# Side-chain changes in a minibinder designed against a poly(3-hydroxybutyrate) depolymerase

A methionine projecting from a helix marked the modelled binding site on the target, a poly(3-hydroxybutyrate) depolymerase from Azospirillaceae. All complex structures, and the effects on binding inferred from them, were computed rather than measured.

Target sequence: MPGLTAFGSPLPPRPTTAPFTEDVLVDGCFDRLLRLTAARPAPDRLQGPVLVVAPLSGIRPGLLFDMLASLAPLCDLHVLEWRDAGEVPAVCGGFGLSNCVARIMETVQDLGDGAHLLSLCQSALPALAATALLATSRTLPQPRSLTLIGGKIDPHANPTKGDRFAMDHSLAWFRDHAIDVVAPWRVGAGRPVYSEAAQKRVLMSYMGRHLMDGADIVAKALHDDGLDPIGHPFLPGVSALMDVPAEIFMDTIASVYHANALPRGDMAWFGLPVRPEAIRNTAILTIEGAMDDIASPGQSRVVHDLCPDIPADGHDHHLIPDTGHFSLFHGLPWRTEVLPRVERFLRLHG

Starting minibinder, 93 residues: MKEKKTVQVYDIDDPDRSSKQEFDSDEVNDEEMEIVEEDLEELQEKMSREYKAEKGIGEPLTNEELDKLYELYLKFMAIVRKAALKRLKKKKQ

Predicted starting complex, target first:
Amino acid sequence: MPGLTAFGSPLPPRPTTAPFTEDVLVDGCFDRLLRLTAARPAPDRLQGPVLVVAPLSGIRPGLLFDMLASLAPLCDLHVLEWRDAGEVPAVCGGFGLSNCVARIMETVQDLGDGAHLLSLCQSALPALAATALLATSRTLPQPRSLTLIGGKIDPHANPTKGDRFAMDHSLAWFRDHAIDVVAPWRVGAGRPVYSEAAQKRVLMSYMGRHLMDGADIVAKALHDDGLDPIGHPFLPGVSALMDVPAEIFMDTIASVYHANALPRGDMAWFGLPVRPEAIRNTAILTIEGAMDDIASPGQSRVVHDLCPDIPADGHDHHLIPDTGHFSLFHGLPWRTEVLPRVERFLRLHG
Amino acid sequence: MKEKKTVQVYDIDDPDRSSKQEFDSDEVNDEEMEIVEEDLEELQEKMSREYKAEKGIGEPLTNEELDKLYELYLKFMAIVRKAALKRLKKKKQ
């Protein structure tokens, strides 16, 4: 008999009327580009397209549902979502940080100059790099705005425990302990991945460290859970994780954590320099959670210093009190604190 | 009068270091607390084994053992989440 997962809170039954429909515009090896059409569009919708760049993090995209359902009535909403790497055939090749940036750049080109980018967590850095590369071009479309929600741009600013772990271990260590090969009976057989198993170890170790520090684990769950007991449960979202391509995982350790490349001006995209200071025509909003222990306060705010040629009214920053990482895009803090600020910023620059 | 229930927590890096996790009795009932105590003890023991294996001492968890341990982790976190929702309801009163 199929029943509830062993993990407690099941996803709620789907309502009989879905809040939006999905159209697959691009069905690529590593990603899909979706267009979301609201069942009840708002009367004063933003005119330009909005692209949400999903994080490439192993957590399934269902965690974004509340964000997408909130945004779809307000704009022409698109989502760039990533595939479970274990289901990507080896013939598709590797997928590194430069490939992720390339996909974002290509999608912005398809959407045109009027597009807005919203990025989350891991996706913030490749979205910023994509914007910088487009800005360096004189002829390519650029996003009108870029929003970084809980984004990890500079992990050396106010490092988390996870950031220090990444900084304190060699690339060889990660290759030996975090990278597995997809089993021969799966579609992605032979592909090196940051596996579901490795991610489970990380999540359990993370919990153990918080418990040992004497942190109130109930309070932590309150800040992380989005204060929404039914609509968008966090626990089912992490009950079955996706494999992540080894290349982007290892590139992230090397470039983001070890070299701190983008903030130091050392990041390259297929050998071409990435220059955030070239950004002039894209307004940037950063939103951070005061209790975020994954992408801590300060880690995205630094982008405003990296992009000095954006006019003063094209910079904005908000630190949301009593809010953990996932609550920035999920549940009550998203709906009451983050969404209004994002909507205002999109309209101001739209 | 609110009672506090406690569980001893040990550092996976240094078992001589310990701390406590406290739960309010009106947020975690006796049956749930029994599960927490049992599951957390196994979680800590197995994660300590994993940490030692990374340093060359003993054998790491198999993937099957890891999957089973992850089920216990999610069960523990579900109890914690339920407690968090009870705390939220109290704050709204």
């Amino acid at each position: 008999m199929p029943g509830l997962t062993a993990f407690g809170s099941p996803l709620p039954p789907r309502p009989t009327t879905a809040p939006f429909t999905e159209d697959v515009l691009v069905d690529g090896c590593f990603d899909r580009l979706l267009r979301l059409t609201a069942a009840r569009p708002a009367p004063d919708r933003l005119q330009g397209p909005v692209l949400v760049v999903a994080p490439l993090s192993g957590i399934r995209p269902g965690l974004l549902f509340d964000m997408l359902a909130s945004l779809a009535p307000l704009c022409d909403l698109h989502v760039l979502e990533w595939r479970d790497a274990g289901e990507v055939p080896a013939v598709c090749g590797g997928f590194g940080l430069s490939n992720c940036v390339a996909r974002i750049m290509e999608t912005v080109q398809d959407l045109g100059d009027g597009a807005h980018l919203l990025s989350l967590c891991q996706s913030a850095l490749p979205a910023l790099a994509a914007t910088a590369l487009l800005a360096t071009s004189r002829t390519l479309p650029q996003p009108r705005s870029l929003t970084l929600i809980g984004g990890k741009i500079d992990p050396h600013a106010n490092p988390t425990k996870g950031d220090r772990f990444a900084m304190d271990h060699s690339l060889a260590w990660f290759r030996d302990h975090a990278i597995d090969v997809v089993a021969p009976w799966r579609v992605g057989a032979g592909r090196p991945v940051y596996s579901e198993a490795a991610q489970k170890r990380v999540l359990m170790s993370y919990m153990g460290r918080h418990l040992m520090d004497g942190a109130d684990i109930v309070a932590k769950a309150l800040h992380d859970d989005g204060l929404d007991p039914i609509g968008h449960p966090f626990l089912p979202g992490v009950s079955a994780l996706m494999d992540v391509p080894a290349e982007i995982f290892m590139d992230t350790i090397a470039s983001v954590y070890h070299a701190n490349a983008l903030p130091r001006g050392d990041m390259a995209w297929f050998g071409l320099p990435v220059r955030p200071e070239a950004i002039r025509n894209t307004a940037i909003l950063t939103i951070e959670g005061a209790m975020d222990d994954i992408a801590s306060p300060g880690q995205s705010r630094v982008v405003h210093d990296l992009c000095p040629d954006i006019p003063a009214d094209g910079h904005d920053h908000h630190l949301i009190p009593d809010t953990g990482h996932f609550s920035l895009f999920h549940g009550l803090p998203w709906r009451t604190e983050v969404l209004p600020r994002v909507e205002r910023f999109l309209r101001l620059h739209g | 009068m609110k009672e506090k229930k406690t569980v001893q927590v040990y550092d996976i890096d240094d078992p001589d270091r310990s701390s406590k996790q406290e739960f309010d009795s009106d947020e975690v009932n006796d049956e749930e607390m029994e599960i927490v105590e049992e599951d957390l003890e196994e979680l800590q023991e197995k994660m300590s084994r994993e940490y030692k294996a990374e340093k060359g001492i003993g054998e790491p968890l198999t993937n099957e053992e890891l999957d089973k341990l992850y089920e216990l982790y999610l069960k523990f976190m579900a109890i914690v989440r339920k407690a968090a929702l009870k705390r939220l309801k109290k704050k709204k009163q």

That methionine, target Met204, belonged to a nonpolar surface that included Met207, Leu211, Met212, Ile217 and Val218, bordered by the charged Lys200, Arg201, Asp216 and Asp225. The binder met this surface with two strands and two helices. Each binder mutant was made from, and compared with, the best design at that point, termed the reference.

## 1. Arg87 to Trp

Binder Arg87, in the second helix, formed a salt bridge with target Asp216 and rested against Val218. Its mutation to Trp was predicted to be severely damaging. No reliable complex emerged. The bulky, neutral indole could not replace the charge pairing, which probably contributed to the loss.

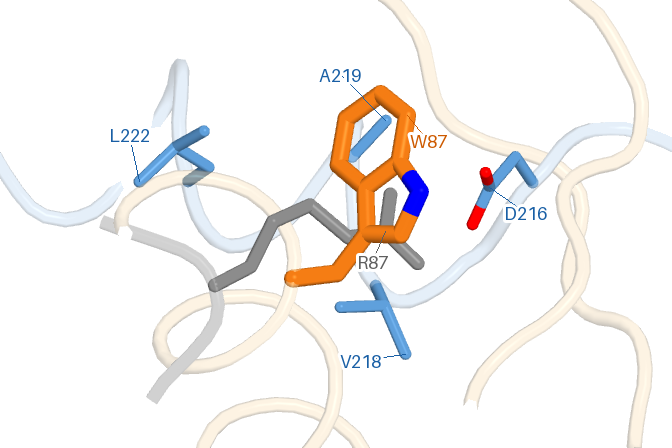
Binder Arg87 (gray) to Trp (orange), with the mutant overlaid on the reference pose and target Asp216, Val218, Ala219 and Leu222 in blue. These views use one predicted model apiece and draw its polar contacts as dashes; the text goes by what most predictions agree on, which may be fewer bonds.

## 2. Glu50 to Tyr and Phe76 to Met

In the binder's first helix, Glu50 paired with target Arg201; in the second, Phe76 contacted target Met207 and Leu211. The calculation disfavored the double mutant. Its placement was uncertain, and losing either the salt bridge or the aromatic packing could have been responsible.

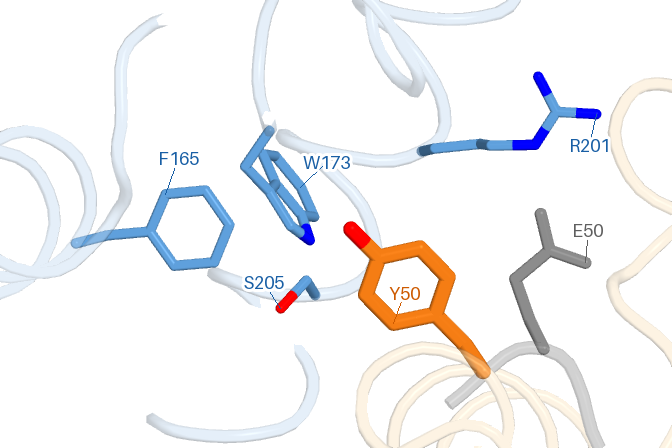
Binder Glu50 to Tyr, with target Phe165, Trp173, Arg201 and Ser205.

## 3. Val80 to Leu

Val80, in the binder's second helix, sat against target Ile217 and Val218. Leucine here was expected to reduce affinity. It kept only the Ile217 contact, although binder Glu54 now reached target Phe165. The compact valine apparently fitted this patch better than a longer nonpolar side chain.

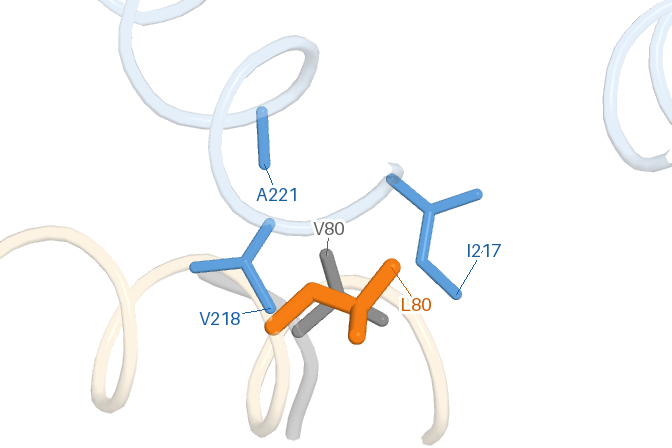
Binder Val80 to Leu, beside target Ile217, Val218 and Ala221.

## 4. Ser19 to Leu and Glu71 to Asn

Ser19, on the binder's second strand, touched target Met212, whereas Glu71 in its second helix had no consistent partner. The pair was predicted to be tolerated without benefit, and the reference stood. Binder Leu19 met target Leu211, to which binder Lys20 made a backbone hydrogen bond. Among other shifts, binder Gln21 lost its hydrogen bond to target Ala215, so gains and losses may have cancelled.

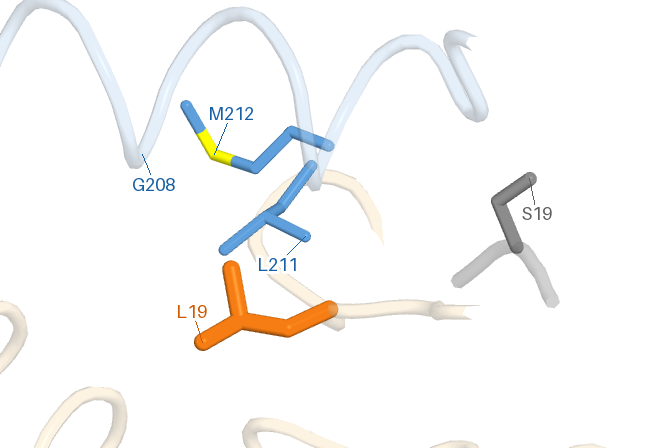
Binder Ser19 to Leu, with the reference overlaid on the mutant pose, near target Gly208, Leu211 and Met212.

## 5. Ile12 to Pro and Leu66 to Ile

Binder loop residue Ile12 made no lasting contact, while Leu66 in the second helix lay against target Ala197, Arg201 and Met204. Together the mutations were expected to enhance affinity, and both entered the reference. Binder Pro12 reached target Ser205, Gly208 and Arg209, and binder Ile66 added target Lys200 to the leucine's partners. Proline may have stiffened the loop while isoleucine preserved nonpolar packing, but their contributions were not separated.

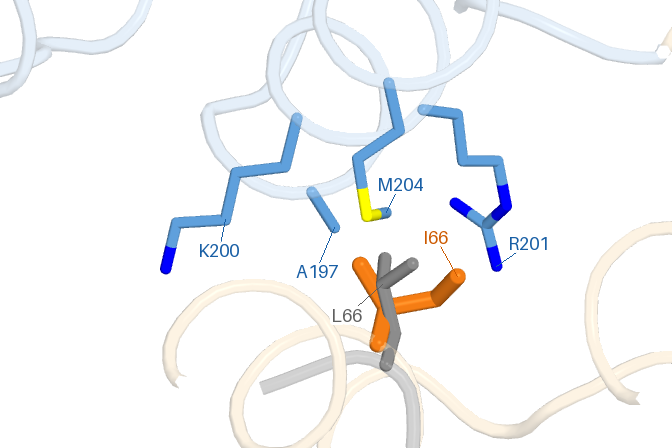
Binder Leu66 to Ile, with target Ala197, Lys200, Arg201 and Met204.

## 6. Glu27 to Phe

Glu27, in a binder loop, only grazed target Val218. Phenylalanine was disfavored by the calculation. The ring found no stable partner, and binder Phe76 lost contact with target Leu211. The mutation probably left a hydrophobic group exposed where a charged one had been well solvated.

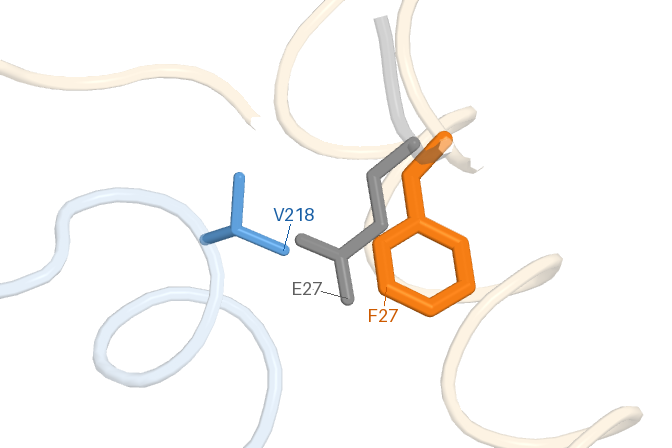
Binder Glu27 to Phe, shown with target Val218.

## 7. Leu40 to Arg and Glu50 to Gln

Both positions lay in the binder's first helix, where Leu40 brushed target Leu211 and Glu50 formed the salt bridge to target Arg201. This mutant was expected to reduce affinity sharply. It could not be positioned with confidence. Arginine plausibly brought charge against a nonpolar surface, while glutamine removed the charge that complemented Arg201; either could have dominated.

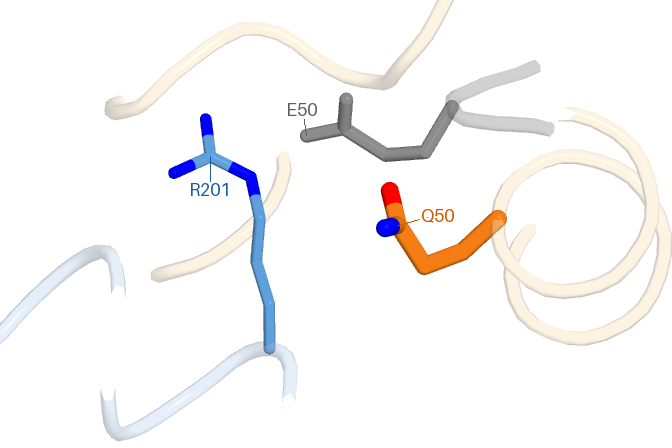
Binder Glu50 to Gln, shown with target Arg201.

## 8. Ile66 to Glu

Binder Ile66, early in the second helix, contacted target Ala197, Lys200, Arg201 and Met204. The calculation strongly disfavored glutamate. No dependable binding mode remained. Despite its basic neighbors, this position probably faced the hydrocarbon portions of their side chains, which would suit leucine or isoleucine and penalize a buried carboxylate.

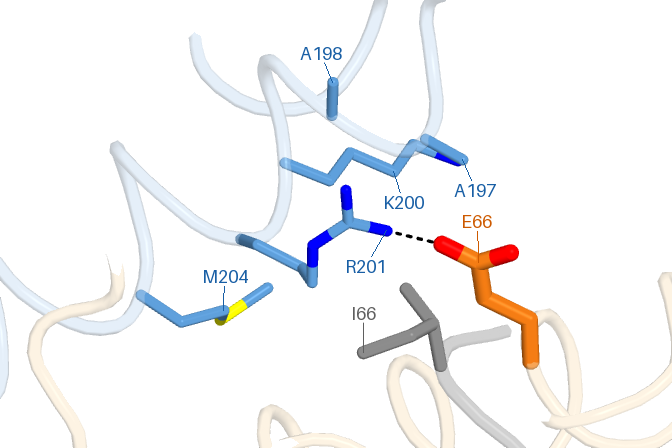
Binder Ile66 to Glu, with target Ala197, Ala198, Lys200, Arg201 and Met204.

## 9. Asp13 to Met and Asp67 to Glu

Binder Asp13, in a loop, and Asp67, in the second helix, formed salt bridges with target Arg209 and Lys200, respectively. The mutations were predicted to be neutral and were not retained. Binder Met13 had no steady partner and Pro12 lost its contacts. Binder Glu67 kept the bridge but approached the like-charged target Glu196. New interactions, including a hydrogen bond from binder Tyr70 to the backbone of target Val238, may have compensated.

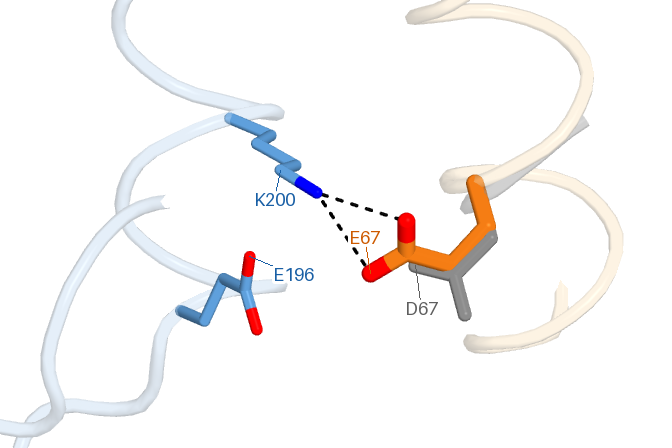
Binder Asp67 to Glu, beside target Glu196 and Lys200.

## 10. Asp39 to Tyr and Ala78 to Glu

Asp39, in the binder's first helix, lacked a regular contact, and Ala78, in its second, lightly touched target Leu235. The combination was predicted to be advantageous and became the reference. Binder Tyr39 settled against target Met204, and binder Glu78 against target Leu235. Binder Leu43 also gained target Met207, although Pro12 and Ile66 of the binder lost some packing. Better coverage of nonpolar surface was a likely explanation, with neither mutation tested alone.

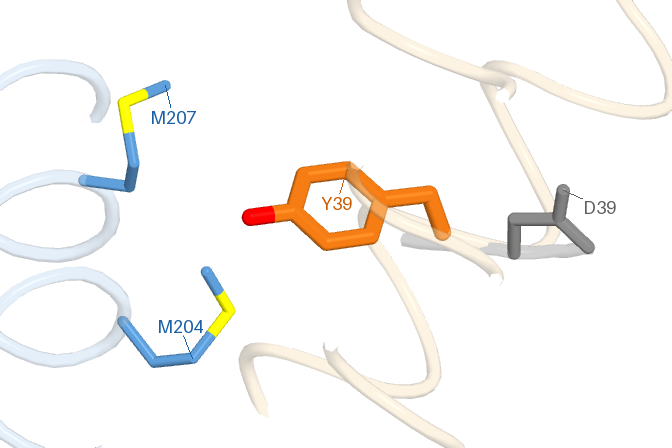
Binder Asp39 to Tyr, with target Met204 and Met207.

## 11. Tyr73 to Ala and Ala83 to Ser

Along the binder's second helix, Tyr73 spanned target Leu203, Met204 and Met207, and Ala83 touched target Val218. These mutations were predicted to be damaging. Binder Ser83 kept its contact, but Ala73 reached only target Met204, from which binder Tyr39 and Met47 withdrew. Removing the ring probably left a gap that repacking by binder Tyr70, Phe76 and Met77 did not fully repair, though the polar serine may also have contributed.

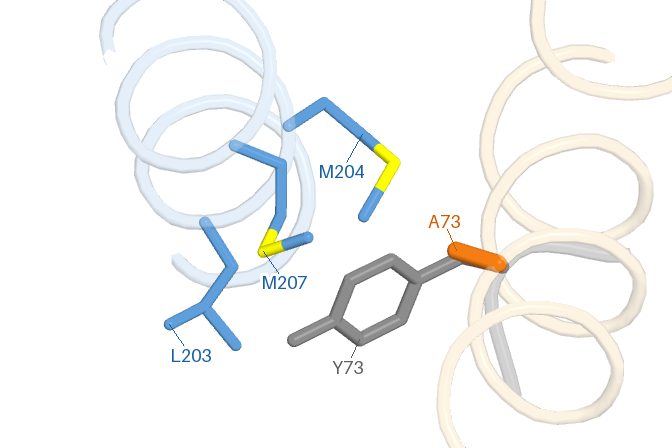
Binder Tyr73 to Ala, with target Leu203, Met204 and Met207.

## 12. Arg81 to Glu

Arg81, in the binder's second helix, made only glancing contact with target Asp225, Leu227, Asp228 and Phe234. The charge reversal was predicted to be tolerated, leaving the reference unchanged. Binder Glu81 lay against the like-charged target Asp225, and binder Asn63 lost target Ala197. These contacts did not explain the absence of a penalty.

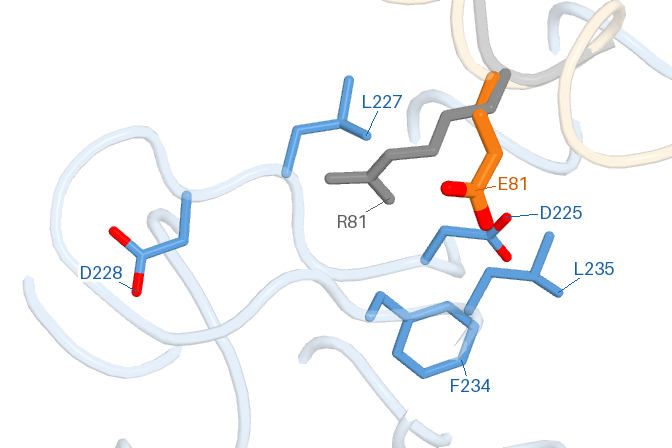
Binder Arg81 to Glu, with target Asp225, Leu227, Asp228, Phe234 and Leu235.

## 13. Met47 to Lys and Phe76 to Glu

Binder Met47, in the first helix, covered target Met204 and Ser205, while binder Phe76, in the second, rested on target Ile217. A large reduction in affinity was expected for this mutant. The model gave no trustworthy arrangement of the complex. Both mutations put charges at nonpolar packing positions, where shedding water would presumably be costly.

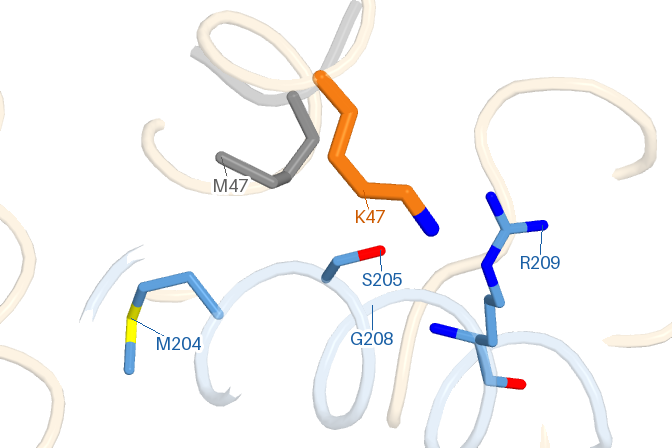
Binder Met47 to Lys, with the mutant overlaid on the reference pose, near target Met204, Ser205, Gly208 and Arg209.

## 14. Lys46 to Phe

Lys46, in the binder's first helix, had no persistent target contact. Phenylalanine was favored by the calculation and was retained. It lay across target Arg201, Met204 and Ser205, taking over the latter two from binder Met47, while binder Ser19 gained a hydrogen bond to the backbone of target Gly214. The ring probably covered this helix more effectively, and removing a positive charge near target Arg201 may have helped.

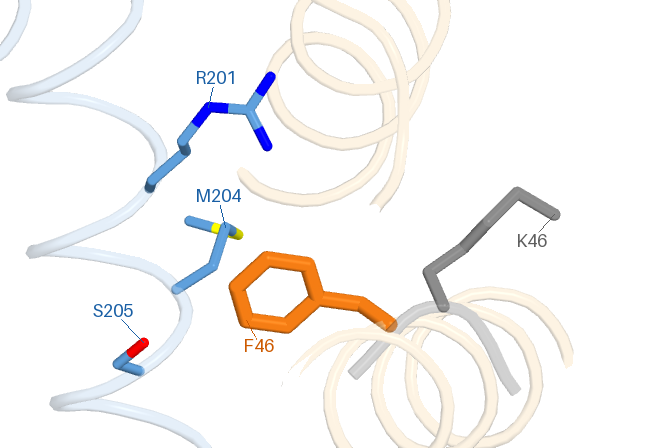
Binder Lys46 to Phe, with target Arg201, Met204 and Ser205.

## Final design and target preferences

Mutant 14 was the best design, and the calculation favored it strongly over the start. It carried Ile12 to Pro, Asp39 to Tyr, Lys46 to Phe, Leu66 to Ile and Ala78 to Glu.

Final sequence: MKEKKTVQVYDPDDPDRSSKQEFDSDEVNDEEMEIVEEYLEELQEFMSREYKAEKGIGEPLTNEEIDKLYELYLKFMEIVRKAALKRLKKKKQ

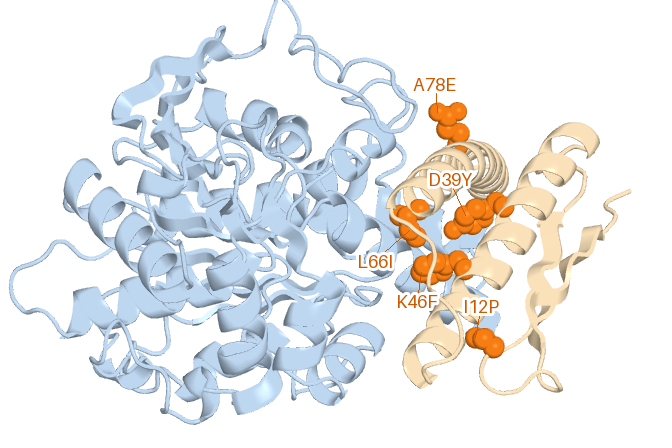
The final complex, with the target pale blue, the binder pale orange and side chains that differ from the start as orange spheres.

The predictions favored aromatic side chains around target Met204, at binder positions 39, 46 and 73, although only Phe46 was tested alone. They also favored nonpolar residues at binder positions 40, 47, 66 and 76, and a compact valine at 80 against target Ile217 and Val218. In the final model, binder Ser19 and Gln21 supplemented this packing with hydrogen bonds to the target backbone.

At the margins, the preferred designs paired binder Arg87 with target Asp216, binder Glu50 with target Arg201, and an acidic binder residue at 67 with target Lys200. The sign of the charge at binder position 81 mattered little. The predictions argued against placing charges on the packing face, breaking the salt bridges of binder Glu50 or Arg87, trimming the ring at 73, or adding a hydrophobic group where it found no partner.